Engineer: The target is a SpoVT-AbrB domain-containing protein from Bacillaceae: MYTKNYSVPVELNKAIDMIIECTVSTRFTVRIPKLIREILSISPGDLVNVGFSNNQEALLISKAIHDTIDNKIIVSKSNIITIPVELRRYLNIKRGDQFKIYNINNRIMVLMKKK

The starting binder is a nanobody: EVQLLESGGGLVQAGDSLRLSCAASGRTSSTAAMGWFRQAPGKEREFVAAISLIFGSTYYADSVKGRFTISRDNAKNTVYLQMNSLKPEDTAIYYCAATQISIPGVLYEAEFYNYWGQGTQVTVSS

Here is the predicted structure of the unmutated complex.
Amino acid sequence: MYTKNYSVPVELNKAIDMIIECTVSTRFTVRIPKLIREILSISPGDLVNVGFSNNQEALLISKAIHDTIDNKIIVSKSNIITIPVELRRYLNIKRGDQFKIYNINNRIMVLMKKK
Amino acid sequence: EVQLLESGGGLVQAGDSLRLSCAASGRTSSTAAMGWFRQAPGKEREFVAAISLIFGSTYYADSVKGRFTISRDNAKNTVYLQMNSLKPEDTAIYYCAATQISIPGVLYEAEFYNYWGQGTQVTVSS
């Protein structure tokens, strides 16, 4: 009986549907829903990292936990973040776009653009 | 599915330079970032460097900043790790890894990489 002993791949595709939507404002901002803020422990004044997923064409947000300066965004006192211009353009995000929200490992908020 | 093939490891003396290569093949169009991790005997696998394949942003562990440089080929699908001023503490198996997710804070963590190479040994003698 042969068995393969690989390092098990990280299960990055196990996103949990939060059954929540959000909308891109006219200033290319999004409000982080309360449930997401609680799960990710995000408060006004915190830094978040904003990134993307090529496979899902999704915008990604996580609390900043490393000392890096790239793509760190301050959460406003109204729990709003601004989408970086390069990501907005790359993902073709337009004002008024709606996103479905998913959660990966209680670490990453995933915004998948509604079609 | 992405396959990763590392090359360029070997035995060198302290102070020498070495360049590792990682060629990616398969469904590479969904890959957002690639990185290097290393594992020394008796230690846990640790982050070395990562690069965004879309924007070119680079990220380094503090222990290698200023000595190692991660870069990518214009033809895409290949990343390099230039290792200068090597120290015996750099001795490890170096693994190439790839992910569909590019968030700066996550690229430091092995659990967010989907694909891994088999590793190439780098040994730095004093």

Where do they meet?

Analyst: Mainly on the target's strands around Phe52 and Leu60, which the binder's CDR3 runs along. CDR1 lies by the target's Asn54 and Asn55, and CDR2 reaches its helical Leu87 and Tyr90. All structures and binding outcomes here are computed, not measured. Numbering is sequential along each chain, rather than by an antibody scheme.

Engineer: The first step is F55G/E109R/E111D. What happens?

Analyst: It is predicted to impair binding, so the starting design remains the parent. The binder's Phe55 rests against the target's Phe52, Glu86, Leu87 and Tyr90, and its Glu109 forms a salt bridge with the target's Arg107; Glu111 is peripheral. The variant has no reliable placement, but removing the ring and reversing the charge are both plausible costs.

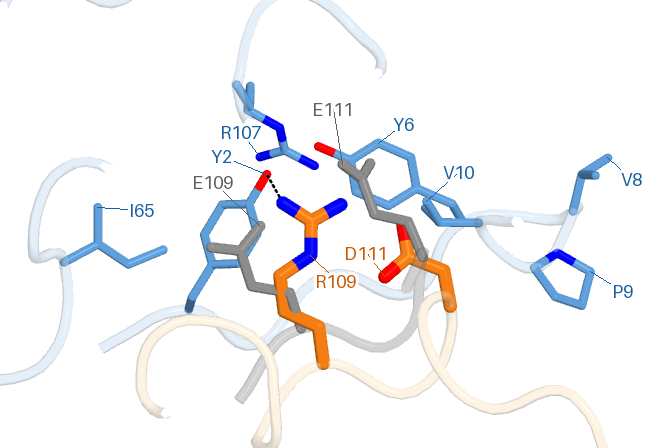
E111D and E109R near the target's Val10 and Arg107, with old side chains gray, new ones orange and target residues blue. Each close-up shows one of several predicted models, with close polar atoms joined by dashes; the text follows the consensus of the predictions, so the two can differ.

Engineer: What about S30E/I101W/I103Q?

Analyst: This is also predicted to impair binding, and the parent stays. The binder's Ser30 lies against the target's Asn55, while Ile101 and Ile103 both meet its Leu60. The new contacts are uncertain, though polar glutamine may suit that greasy surface poorly.

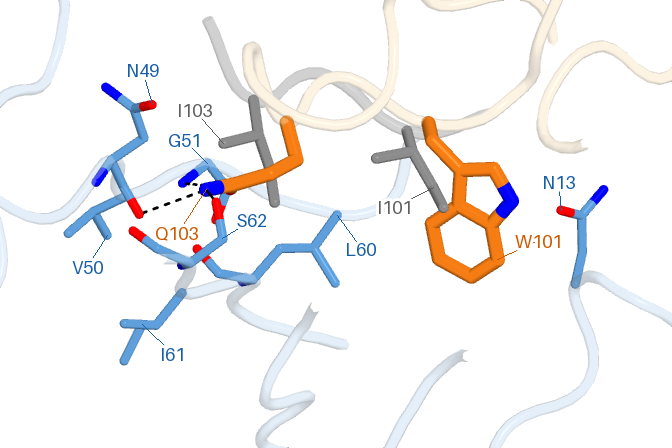
I103Q and I101W with the target's Asn49, Gly51 and Leu60.

Engineer: And I101W alone?

Analyst: That is predicted to improve binding and becomes the parent. Isoleucine meets only the target's Leu60, whereas tryptophan also reaches its Ser53 and Ile104. The broader coverage probably helps here, although the binder shifts and its Gln100 loses a backbone hydrogen bond to the target's Asn54. The previous setback therefore seems to involve S30E, I103Q or both.

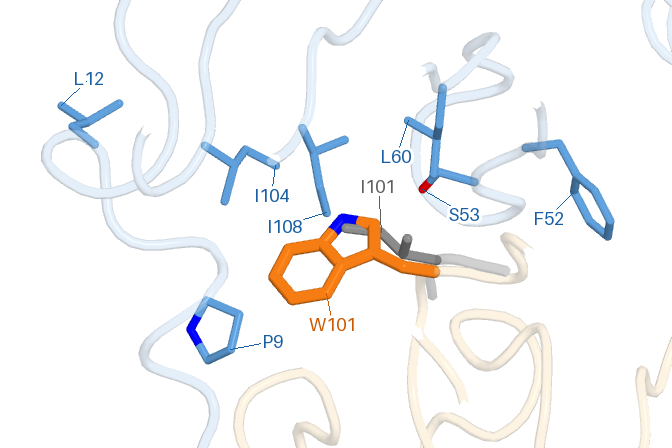
I101W with the target's Ser53, Leu60 and Ile104.

Engineer: How does S52R/Q100K/Y115K compare?

Analyst: Predicted binding is essentially unchanged, so we keep the parent. The binder's Arg52 gains a salt bridge to the target's Asp70. Lys100 gains one to the target's Glu11 and a backbone bond to its Asn54, but gives up glutamine's bonds to Ser53 and Asn55. Lys115 only grazes the target. Exposed salt bridges compete with water, which may explain the lack of net gain.

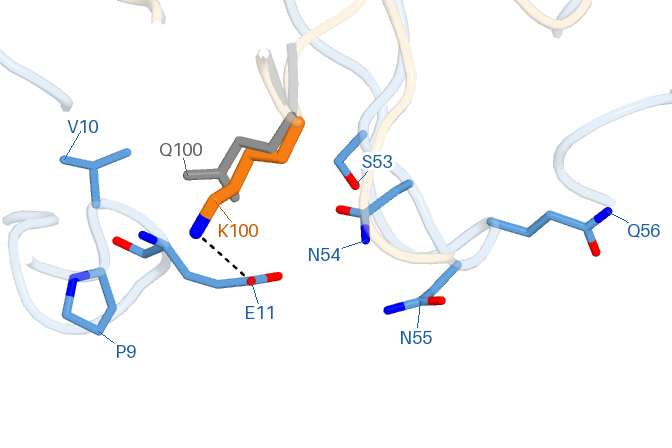
Q100K with the target's Glu11, Asn54 and Asn55.

Engineer: What does W101G do?

Analyst: It is predicted to impair binding severely and is dropped. Glycine removes the ring covering the target's Ser53, Leu60 and Ile104, and no dependable arrangement emerges. This parent apparently relies on that coverage.

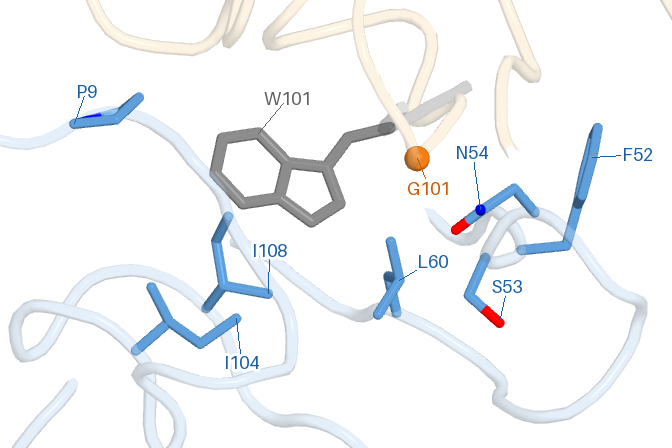
W101G with the target's Ser53, Leu60 and Ile104.

Engineer: Next is F55L/P104L.

Analyst: The pair is predicted to impair binding sharply, leaving the parent in place. The binder's Phe55 sits among the target's Phe52, Leu87 and Tyr90, and its Pro104 against the target's Asn49 and Asp70. With the variant's placement unresolved, the cause could be lost aromatic contact, a changed CDR3 shape or both.

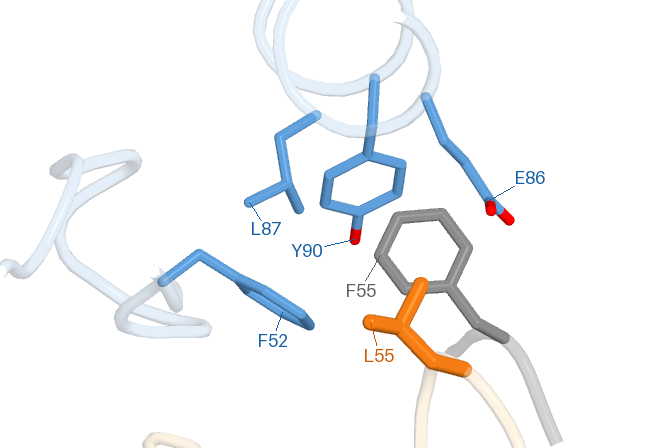
F55L with the target's Phe52, Glu86, Leu87 and Tyr90.

Engineer: And F55L/S102I/F112L?

Analyst: Again the step is predicted to impair binding greatly and is set aside. Besides replacing Phe55, it alters the binder's Ser102, which pairs backbone to backbone with the target's Phe52, and Phe112, which meets the target's Ile108. The new contacts cannot be trusted. F55L is common to both steps, making it suspect, but it is never tested alone.

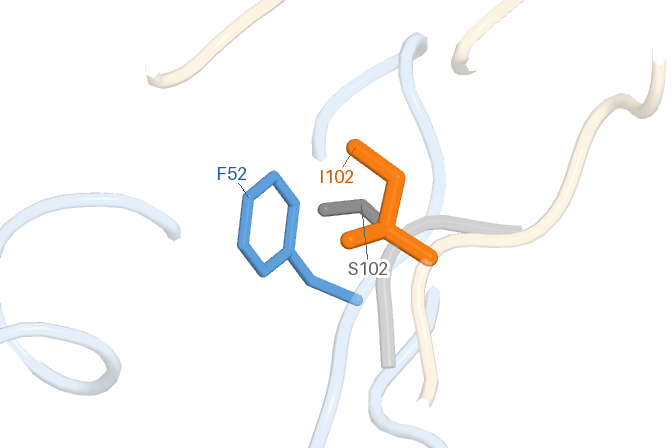
S102I beside the target's Phe52.

Engineer: What comes of S29N/I103L?

Analyst: We get a new parent, as this is predicted to improve binding. The binder's Asn29 makes a backbone hydrogen bond to the target's Asn54, which serine only brushes. At 103, leucine keeps the target's Asn49, Val50 and Leu60, trading Gly51, Ile61 and Ser62 for Ile108. The binder shifts, its Gln100 regaining the backbone bond to Asn54 and its Glu111 forming one with the target's Val10. Leucine's branching may fit better, but the two substitutions cannot be separated.

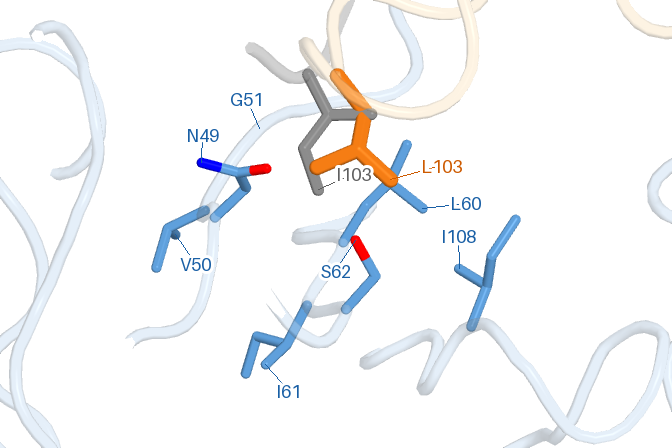
I103L with the target's Val50, Leu60 and Ile108.

Engineer: Then L103P/Y113T?

Analyst: That is predicted to impair binding heavily, and the parent stands. The binder's Tyr113 hardly reaches the target's Pro9, whereas Leu103 is central. No credible complex emerges, but proline is the likelier cause, since it shortens the hydrophobic reach and constrains the backbone beside the paired Ser102.

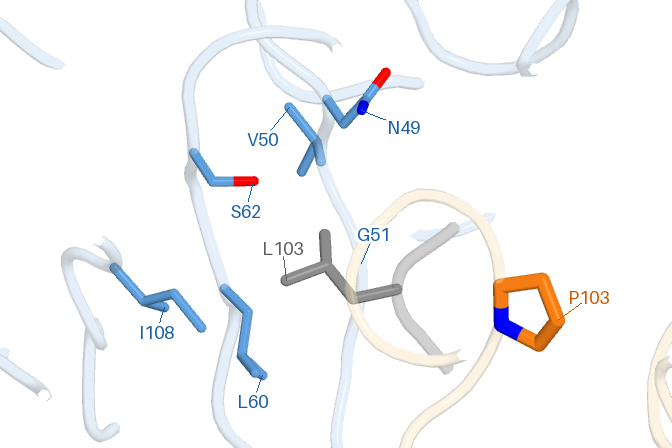
L103P with the target's Val50, Leu60 and Ile108.

Engineer: What about F112A?

Analyst: Even alone, it is predicted to impair binding severely, so it is not kept. The binder's Phe112 lies against the target's Val10 and Ile108, and with alanine the placement becomes uncertain. The ring may cover those nonpolar residues, support CDR3 or do both.

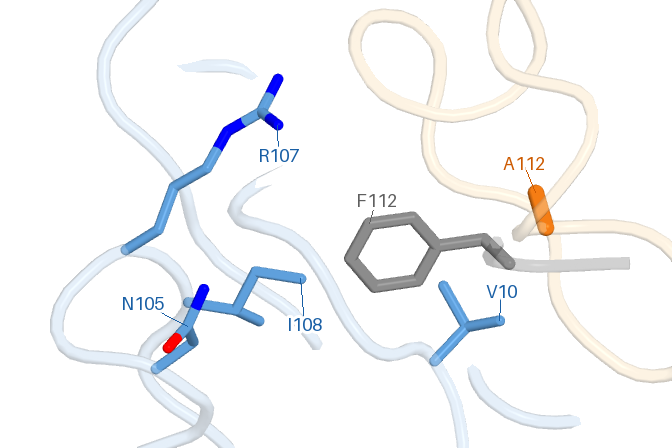
F112A with the target's Val10 and Ile108.

Engineer: How does Q100N fare?

Analyst: It is predicted to improve binding and is carried forward. Asparagine keeps the backbone bond to the target's Asn54 and the contact with Asn55, but loses glutamine's hydrogen bond to the latter. The binder's Ser30 replaces Asn29 and Thr31 in bonding to Asn54, and its Asn114 bonds to the target's Glu11. The shorter amide may let the loops settle better, though these exchanges do not clearly explain the gain.

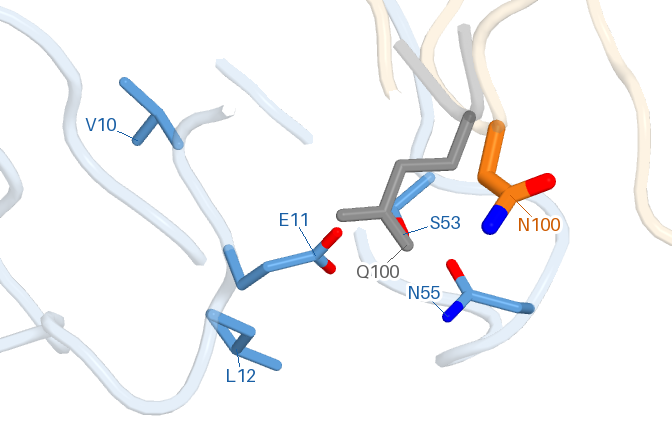
Q100N with the target's Glu11, Ser53 and Asn55.

Engineer: And S52D/V106L/A110R?

Analyst: Together they are predicted to improve binding, giving the next parent. The binder's Leu106 settles against the target's Ile108, which valine only skims. Asp52 just grazes the target's Phe52, and position 110 makes no lasting contact before or after. Added hydrophobic contact is a plausible reason, but no substitution is isolated.

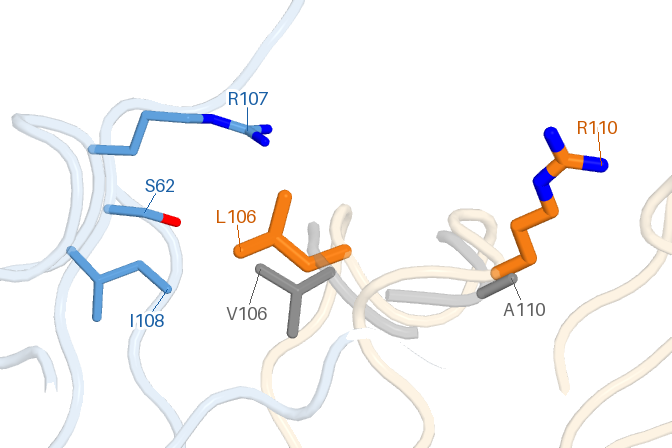
V106L and A110R with the target's Ser62, Arg107 and Ile108.

Engineer: What follows from L103F/G105S/Y108N?

Analyst: The trio is predicted to impair binding greatly and is discarded. The binder's Phe103 spreads onto the target's Gly51, Ser62 and Asp70 but leaves its Ile108. Ser105 adds a hydrogen bond to Asp70, while Asn108 loses tyrosine's faint contact there. As the binder shifts, its Ala32 leaves the target's Phe52, and its Phe55 leaves Glu86 and Leu87. Local gains may come at the cost of the overall fit.

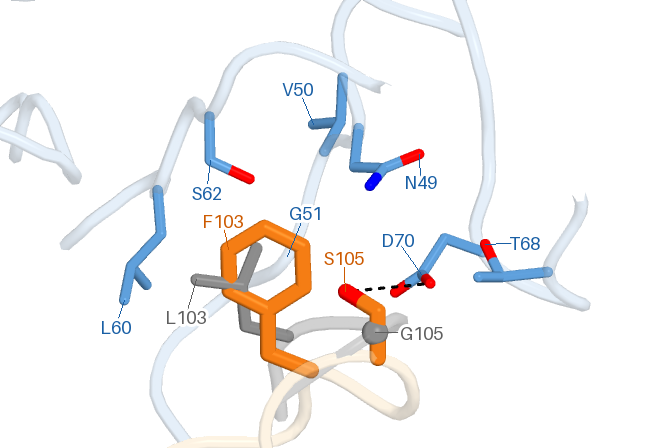
L103F and G105S with the target's Leu60, Thr68 and Asp70.

Engineer: What about P104K/F112L?

Analyst: This is predicted to impair binding, so the parent holds. The binder's Lys104 bonds to the backbone of the target's Asp70, but loses proline's contacts with Asn49 and approaches the target's Lys72, where repulsion may cost it. At 112, a marginal contact with the target's Ile108 gives way to one with Val10. The binder also shifts, and either substitution could contribute.

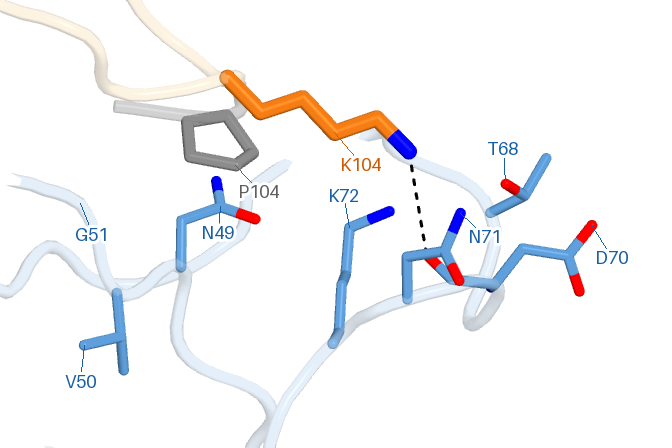
P104K with the target's Asn49, Asp70 and Lys72.

Engineer: And W101G/P104G/Y108I?

Analyst: It is predicted to improve binding and becomes the parent. Gly101 gives up tryptophan's hydrogen bonds and broad contact around the target's Ser53 and Leu60, and Gly104 retains little contact with its Asn49 and Asp70. However, the binder's Ile108 now rests on the target's His66 and Thr68, Glu109 bonds to that histidine, and Leu103 reaches the target's Ser62. The glycines may free CDR3 to make these contacts. Since W101G alone is so costly in an earlier parent, its effect appears to depend on the surrounding sequence.

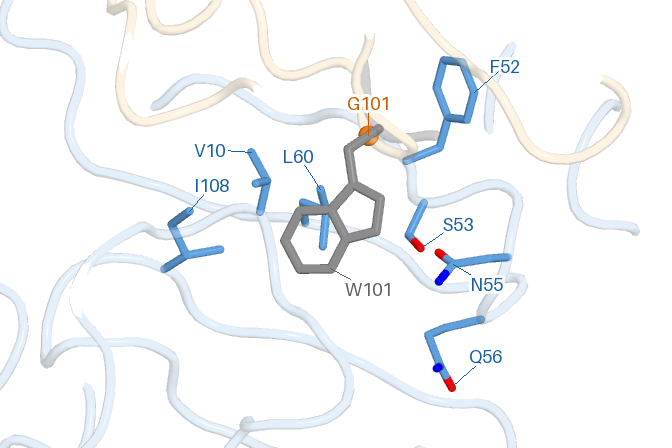
W101G with the target's Phe52, Ser53 and Leu60.

Engineer: Which design is best overall?

Analyst: This last one, predicted to bind far better than the start, with a confidently modelled interface. It carries S29N/S52D/Q100N/I101G/I103L/P104G/V106L/Y108I/A110R: EVQLLESGGGLVQAGDSLRLSCAASGRTNSTAAMGWFRQAPGKEREFVAAIDLIFGSTYYADSVKGRFTISRDNAKNTVYLQMNSLKPEDTAIYYCAATNGSLGGLLIEREFYNYWGQGTQVTVSS

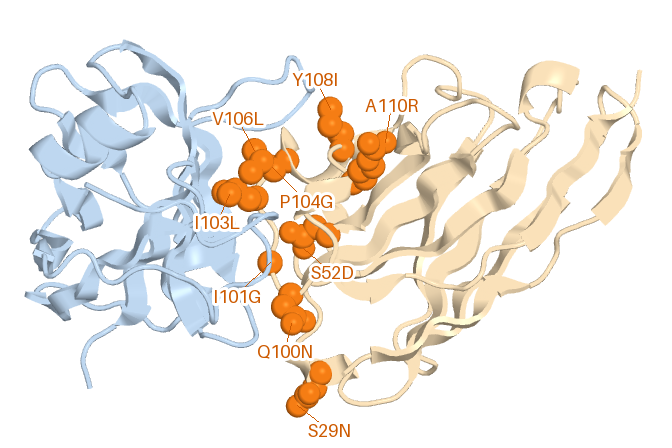
The final complex, target pale blue and binder pale orange, with side chains that differ from the start as orange spheres.

Engineer: So what does this target want from a binder?

Analyst: The predictions favor backbone pairing flanked by hydrophobic contact. The binder's Asn100 and Ser102 pair with the target's Asn54 and Phe52, with the shorter amide preferred at 100. Leucines at binder positions 103 and 106 cover the strand surface around the target's Leu60 and Ile108. The favored designs keep aromatic rings at 55, against the target's Phe52 and Tyr90, and at 112, near its Val10. An acidic residue at 109 complements the target's Arg107, with isoleucine at 108 meeting its His66 and Thr68.

The predictions disfavor alanine at binder position 112, and glycine at 101 without accompanying changes. With less certainty, since these come in combinations, they argue against shrinking Phe55, reversing the charge at 109, placing lysine at 104, and putting glutamine, proline or phenylalanine at 103.